The target is a DUF6624 domain-containing protein from Acetobacteraceae.

Target sequence: MAMFNTDWDNSQWVRGILKTHGWTRIVKAGKKSSRMMWLLIQHADNDPALQVMALRQIEPLMKTGQFDKADYALLTDRVSLATVGTQYYGSQLSCQHNHYAPFSLDAKGSDPKVLDARRASMGLMSEAKYLTYLPPHC

Starting minibinder sequence: SFPRELERLLFEAVHRLYESYKRRWEEAVRRAAAGPEADTAADRHMRLEFFLLPKPYAQIARDYYS

This is the structural model for those sequences.
Amino acid sequence: MAMFNTDWDNSQWVRGILKTHGWTRIVKAGKKSSRMMWLLIQHADNDPALQVMALRQIEPLMKTGQFDKADYALLTDRVSLATVGTQYYGSQLSCQHNHYAPFSLDAKGSDPKVLDARRASMGLMSEAKYLTYLPPHC
Amino acid sequence: SFPRELERLLFEAVHRLYESYKRRWEEAVRRAAAGPEADTAADRHMRLEFFLLPKPYAQIARDYYS
């Protein structure tokens, strides 16, 4: 009988891969695997400790250009919201009856010029432009 | 080989993530149809999360089957 897969089982499986191989070996396996691994961790909201562990392994790869800047920015914000209660790049959005806004930014990031400079450094479009691509109704 | 087996297992996990999000999205849509008091902030956020998810999933799936 095949093992049932749940969100918690996925996070434990992913955690095992990171502990056994590390993100460097996943990048060497290929860009597709690196991107899929990031996607699973980005959405592992049930396991913020896994997201923190992954982010710490990715940080050295950013220094050598071995990890996608936009993906790093998105995971950084997920982790920061879960740990500090604010985000740095404004990548995580709330939706309230057709009104989109980023979840809490840090004090400096509340200035749109600061926020958009941070976003640009990671290859992200401005916050205002990003919001125009979202569905008209949420 | 490790690279190929890893890629296959990751794709299966990504597929399960997509299916989980799709089910949660369907439930959120159903609750919203029941009336405004049933449409929670969490359900609105889930609908946004699902909207943002399909593009990355579709790209990964295309590469896996090519």

All structures and outcomes here were computed rather than measured, with each effect judged by comparing predicted interfaces.

## Variant 1: S20V

S20V left predicted binding essentially unchanged. S20, in the binder's first helix, only grazed target D7, and valine made no lasting contact. The salt bridge from binder R24 to D7 also disappeared, which suggested that this charge pair was dispensable. The starting design remained the parent.

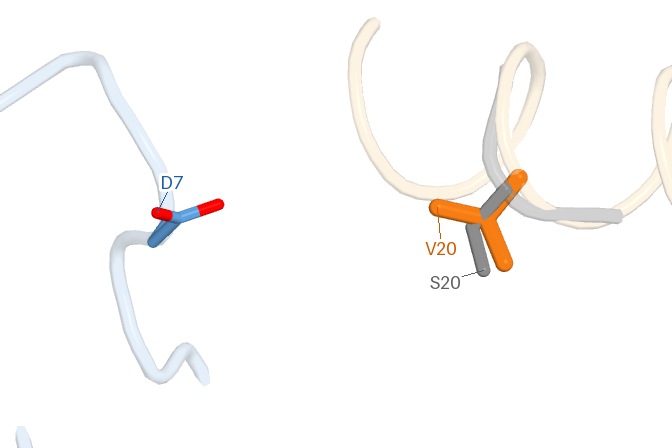
S20V near target D7, with the old side chain in gray, the new one in orange and target residues in blue. Each close-up shows one of several predicted models, with close polar atoms joined by dashes; some don't hold up in repeat predictions, and the text doesn't count them.

## Variant 2: F2N

With F2N, the design was less likely to bind, by the model. Near the start of the first helix, F2 had rested against target H21 and R25, whereas asparagine held no steady contact. An aromatic ring offers a broad surface to a histidine ring or an arginine side chain, and the small polar amide probably could not replace it. F2 was kept.

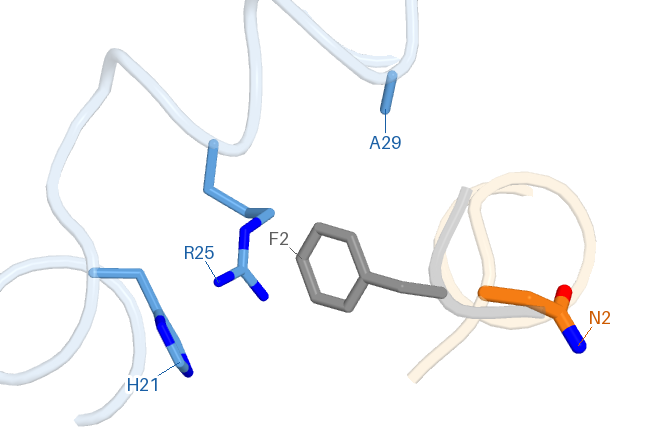
F2N with target H21, R25 and A29.

## Variant 3: R44L

R44L sharply reduced predicted binding and was discarded. R44, in the binder's second helix, had lain against target C138, while leucine found no stable partner. The pose shifted, binder H45 and L48 lost their packing with target F103 and L93 respectively, and binder R47 lost its hydrogen bond to the C138 backbone. The penalty probably reflected this wider loosening, although the contacts did not show why leucine caused it.

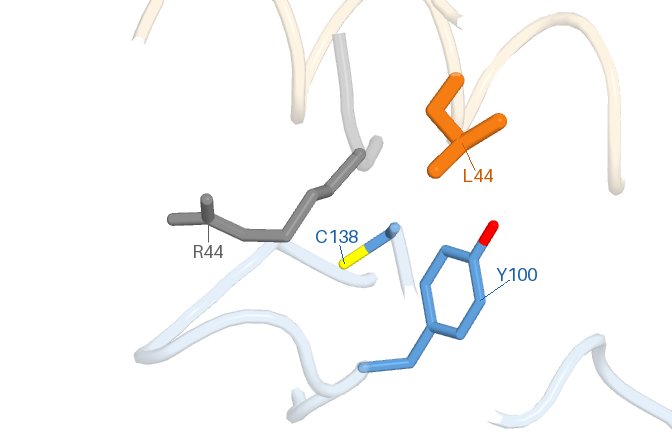
R44L with target Y100 and C138, the old binder superimposed on the new pose.

## Variant 4: R44Q

Predicted binding was about the same with R44Q. In place of arginine's contact with target C138, glutamine leaned against target Q96 and hydrogen-bonded to the backbone of H97. Binder I60 also picked up target R35 and L39. These contacts may have offset the loss, and position 44 evidently did not need a positive charge. The parent was retained.

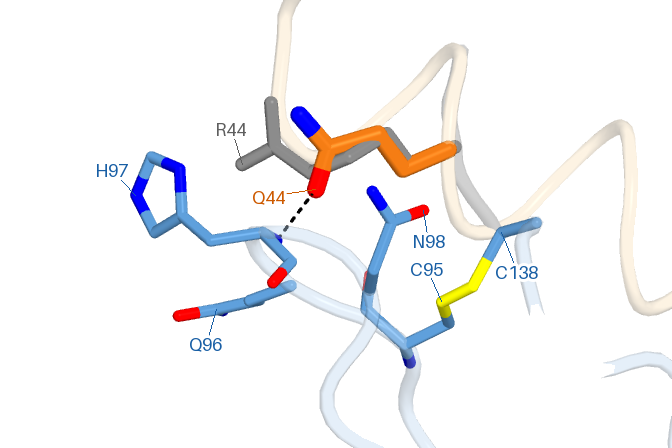
R44Q among target C95, Q96, H97, N98 and C138.

## Variant 5: L9F

L9F made no appreciable difference to predicted binding. Leucine and phenylalanine both sat against target W13 from the first helix. Either can cover part of a tryptophan ring, and the larger residue recruited no new partner, so leucine apparently sufficed. L9 stayed.

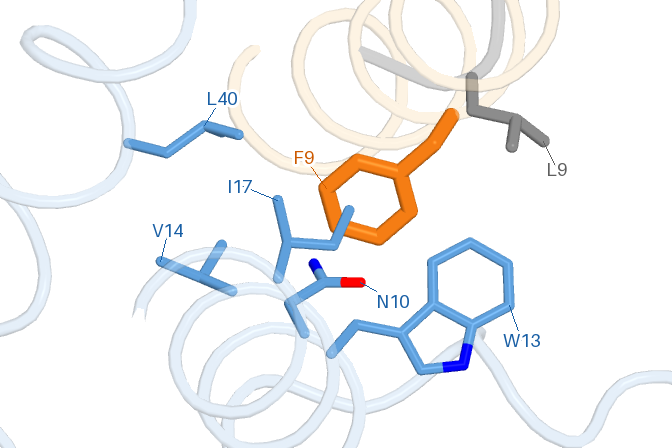
L9F with target W13 and nearby N10, V14, I17 and L40.

## Variant 6: P56I

The P56I variant was more likely to bind, by the model. P56, in the second helix, had no consistent target contact, but isoleucine reached target L39. Elsewhere, binder R44 gained contact with target C95, and binder L6 lost target I26.

Pairing two aliphatic side chains shields greasy surface from water, a plausible source of the gain. Removing proline also restores a backbone amide hydrogen, which may have steadied the helix. This variant became the parent.

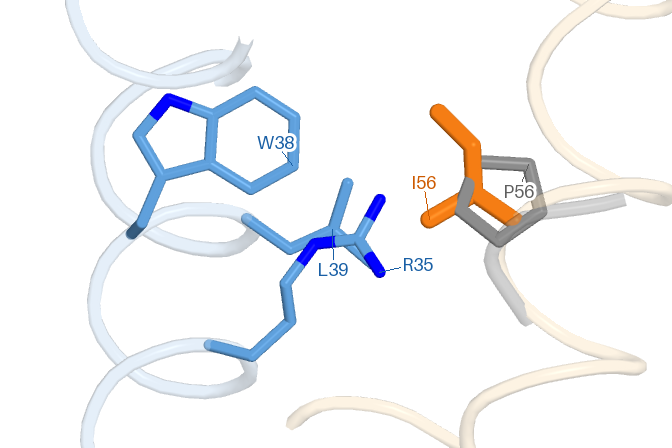
P56I with target R35, W38 and L39.

## Variant 7: E7L

Adding E7L left predicted binding roughly where it was. E7, in the first helix, had only brushed target K32, S33 and M36. Leucine settled against them, and binder Y64 gained contact with M36. However, leucine could not form the salt bridge that glutamate had made with K32, so better packing may have been traded for lost electrostatics. The substitution was not carried forward.

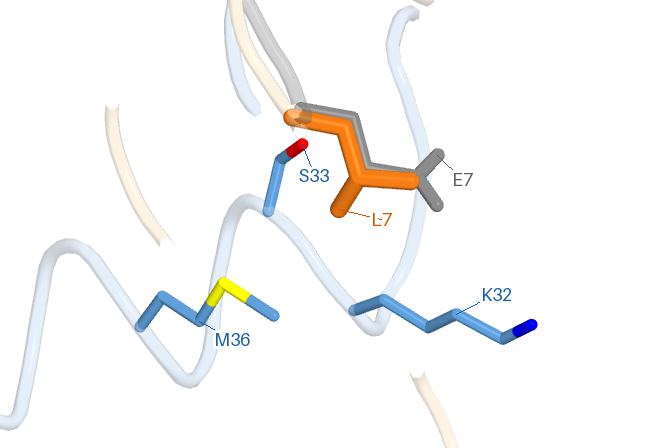
E7L facing target K32, S33 and M36.

## Variant 8: W25N

W25N improved predicted binding. Neither tryptophan nor asparagine at this first-helix position made steady contact with the target, and the only addition was between binder R16 and target M3. The contacts did not really explain the gain, though removing a bulky ring might have changed how the binder's helices sat together. The parent now carried W25N/P56I.

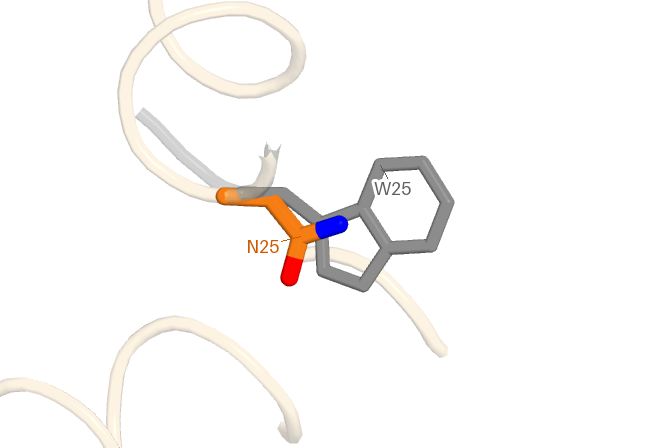
W25N, with no target residue close enough to be drawn.

## Variant 9: P54S

By the model, P54S made the design more likely to bind. Position 54, in the second helix, had no lasting target contact before or after. Along the same helix, binder R44 regained target C138 and binder H45 regained target F103. Meanwhile, the binder lost the salt bridge from its E7 to target K32, the hydrogen bond from its E49 to target H43, and the contact of its D63 with K32.

Serine constrains the backbone less than proline and may have let the helix seat better, although this mixed exchange of contacts established no cause. W25N/P54S/P56I became the parent.

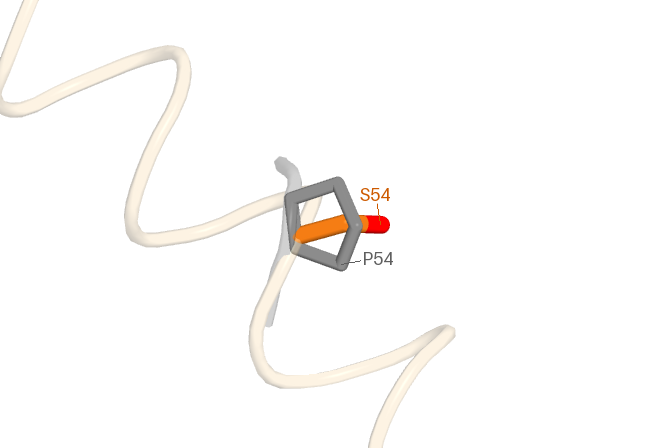
P54S, with no target residue near enough to be shown.

## Variant 10: S20A

S20A had little effect on predicted binding. Serine had skimmed target M3 and D7, while alanine touched target T6, and binder L17 lost contact with target L39. Together with S20V, this suggested that the serine hydroxyl contributed little at this edge of the interface. The parent kept S20.

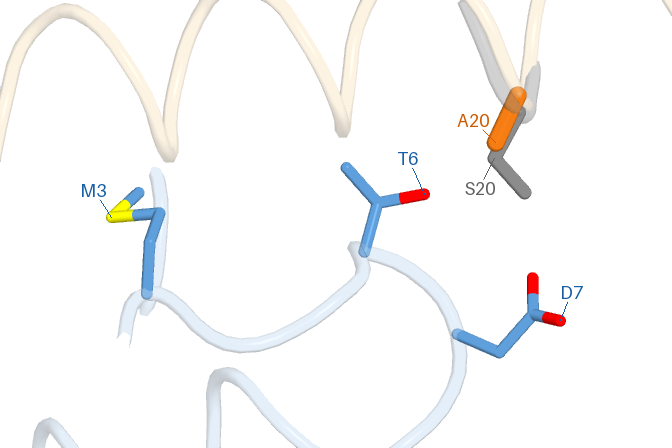
S20A near target M3, T6 and D7.

## Variant 11: F2M

Predicted binding held about level with F2M. Methionine gave up phenylalanine's packing with target H21 and R25, keeping only a glancing contact with R25, and binder V14 lost target L39. The ring was therefore not essential in this parent. A sizeable nonpolar residue may have been enough, although the contacts alone did not explain why methionine fared better than asparagine had in the starting design. F2M was not adopted.

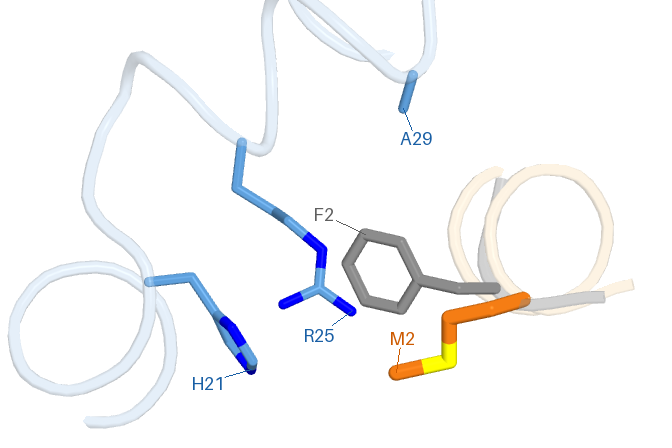
F2M beside target H21, R25 and A29.

## Variant 12: F2W

The F2W variant was about as likely to bind as the parent, by the model. Tryptophan preserved phenylalanine's contacts with target H21 and R25 and extended to target I26. The site thus accepted several large, mostly nonpolar side chains without rewarding extra size. Phenylalanine remained.

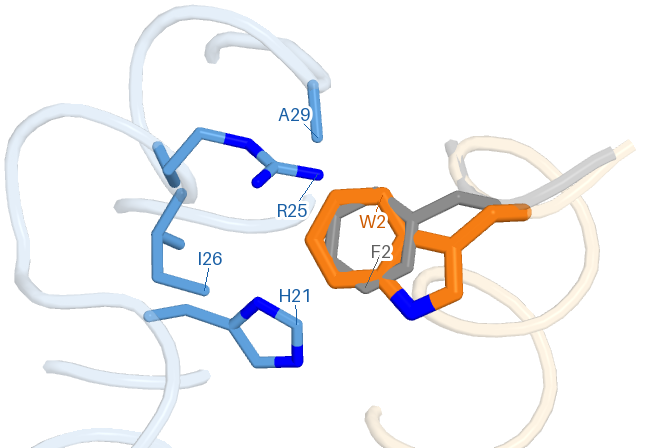
F2W with target H21, R25, I26 and A29.

## Variant 13: R44I

With R44I, predicted binding was largely unchanged. Isoleucine maintained arginine's contact with target C138 and added target C95, both reasonable partners for a nonpolar group. Hydrophobicity alone was therefore an unlikely reason for the earlier leucine penalty. Arginine, glutamine and isoleucine all engaged this region of the target, while leucine had not. Side-chain shape may have mattered, but so may the different parent. R44 was retained.

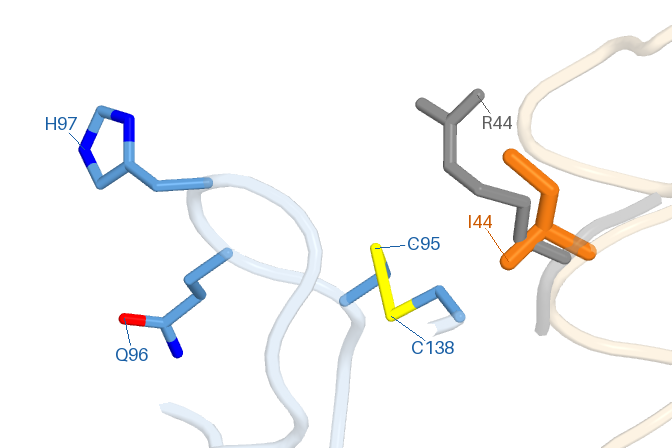
R44I among target C95, Q96, H97 and C138.

## Variant 14: L10P

L10P lowered predicted binding. From the first helix, L10 had nestled among target W13, S33, M36 and M37, and proline kept these partners except S33. Binder L6 gained packing with target I26 and A29 and a backbone hydrogen bond to S33, while binder I60 lost target R35 and L39.

Proline is shorter than leucine and interrupts helical hydrogen bonding. It probably filled this largely hydrophobic site less well and strained the helix, so the parent kept L10.

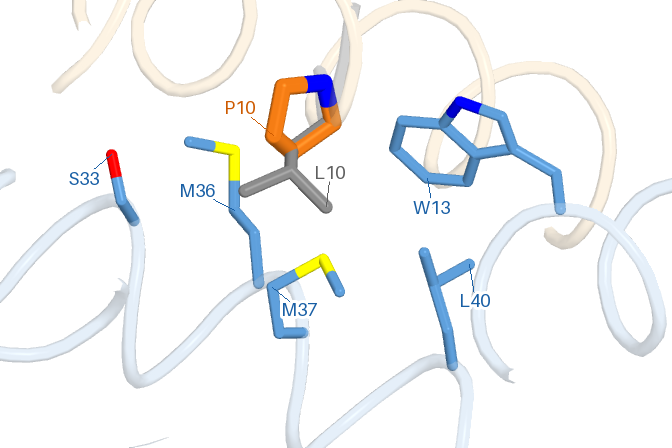
L10P with target W13, S33, M36, M37 and L40.

## Variant 15: F51Y

F51Y neither improved nor reduced predicted binding noticeably. F51, in the second helix, had lain across target loop residues L134 and P135, and tyrosine retained only P135. Aromatic rings stack well against proline, which may have been the more useful contact. The added hydroxyl brought no evident benefit, and F51 stayed.

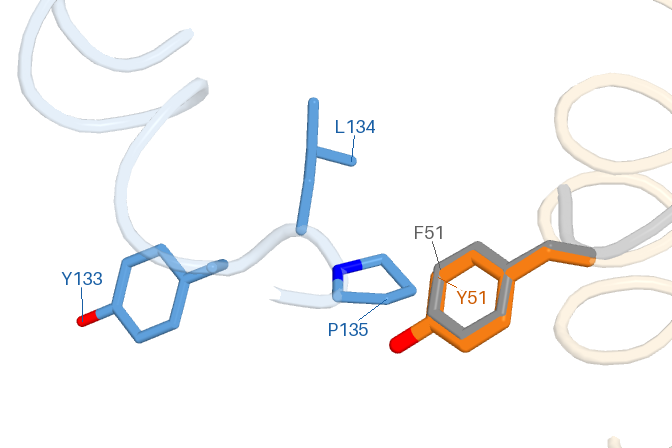
F51Y beside target Y133, L134 and P135.

## Variant 16: L6I

By the model, L6I left the design about equally likely to bind. L6, in the first helix, had loosely bordered target I17, I26, A29 and S33, whereas isoleucine fitted against target W13 and I17. Binder F2 gained target I26, but binder I60 lost target L39. The change in branching seemed to redistribute nonpolar contacts without a net gain, and it was not kept.

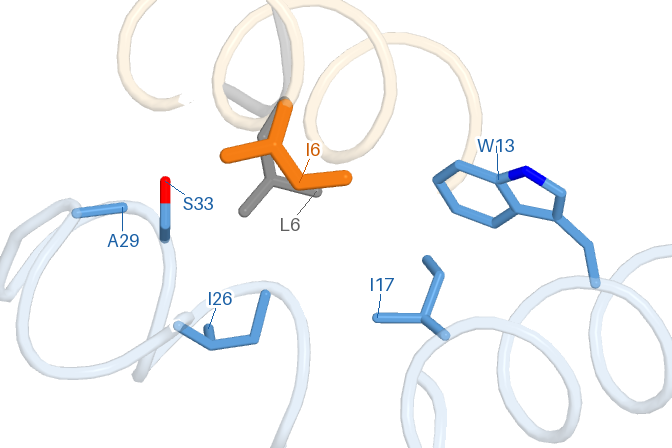
L6I among target W13, I17, I26, A29 and S33.

## Variant 17: R16K

Predicted binding scarcely moved with R16K. In this parent, R16 of the first helix was only in light contact with target N10. Lysine was similarly tenuous against target T6, and binder V14 lost target L39. The swap preserved the charge at what appeared to be a peripheral position. The parent stood.

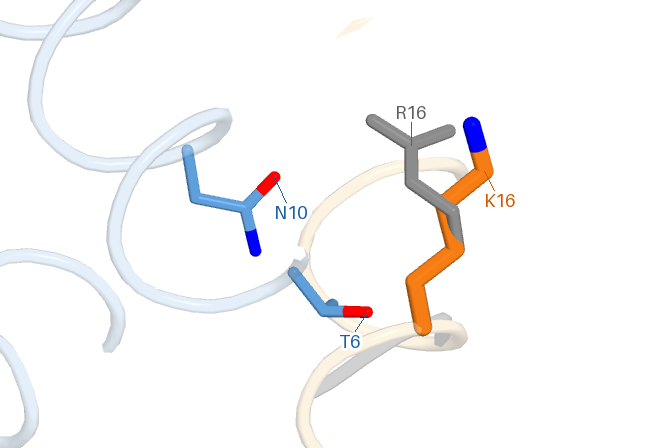
R16K near target T6 and N10.

## Variant 18: L52F

L52F left predicted binding effectively unchanged. L52, in the second helix, had just reached target Y130 and L134. Phenylalanine pressed against both and against target L93, but binder F51 lost L134 and binder L17 lost target L39. The new ring may partly have taken over its neighbor's surface instead of adding to the interface. L52 was retained.

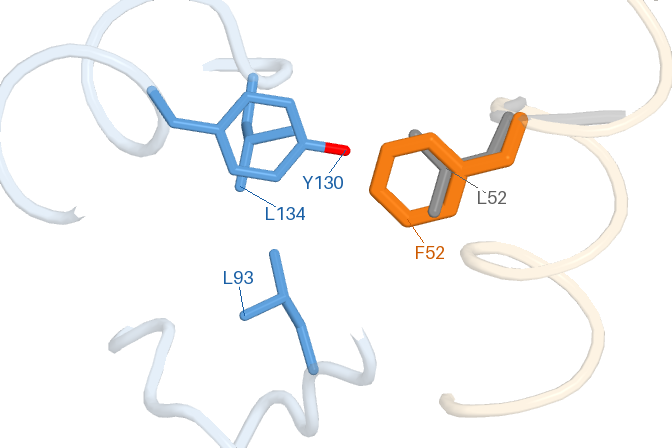
L52F with target L93, Y130 and L134.

## The final design and what the target wants

The best design carried W25N/P54S/P56I. It was far more likely to bind than the starting design, by the model, and its interface was predicted with confidence.

Final sequence: SFPRELERLLFEAVHRLYESYKRRNEEAVRRAAAGPEADTAADRHMRLEFFLLSKIYAQIARDYYS

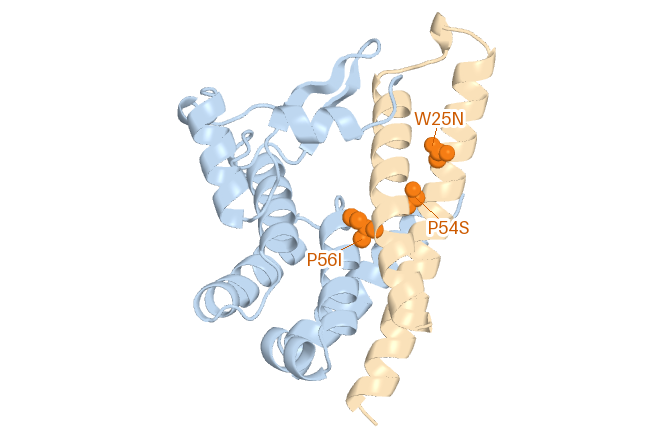
The final complex, with the target in pale blue, the binder in pale orange and the side chains that differ from the start as orange spheres.

The predictions favored a hydrophobic face spread across both binder helices. In the first, L9, L10, F11, A13, V14 and L17 covered the target patch formed by W13, M36, M37, L39 and L40, with leucine preferred over proline at position 10. Binder L17 and Y21 met target H43. Position 2, beside target H21 and R25, suited phenylalanine, methionine or tryptophan.

In the second helix, binder L53, I56 and I60 converged on target L39, with I56 also reaching W38. Binder H45 met target F103, binder L48 met target L93 and Y100, and either phenylalanine or tyrosine at 51 covered target P135. Position 44 tolerated arginine, glutamine or isoleucine, each in contact with the target around C95 to H97 or C138. Polar links included binder R24, E49 and Q59 with target D7, R78 and R35 respectively, though none of these binder residues was substituted.

Away from direct contact, the predictions favored asparagine over tryptophan at 25 and serine over proline at 54. Extra packing at positions 2, 7 and 52 brought no clear predicted benefit. The residues to avoid, by the model, were asparagine at 2, leucine at 44, and proline at 10, 54 and 56.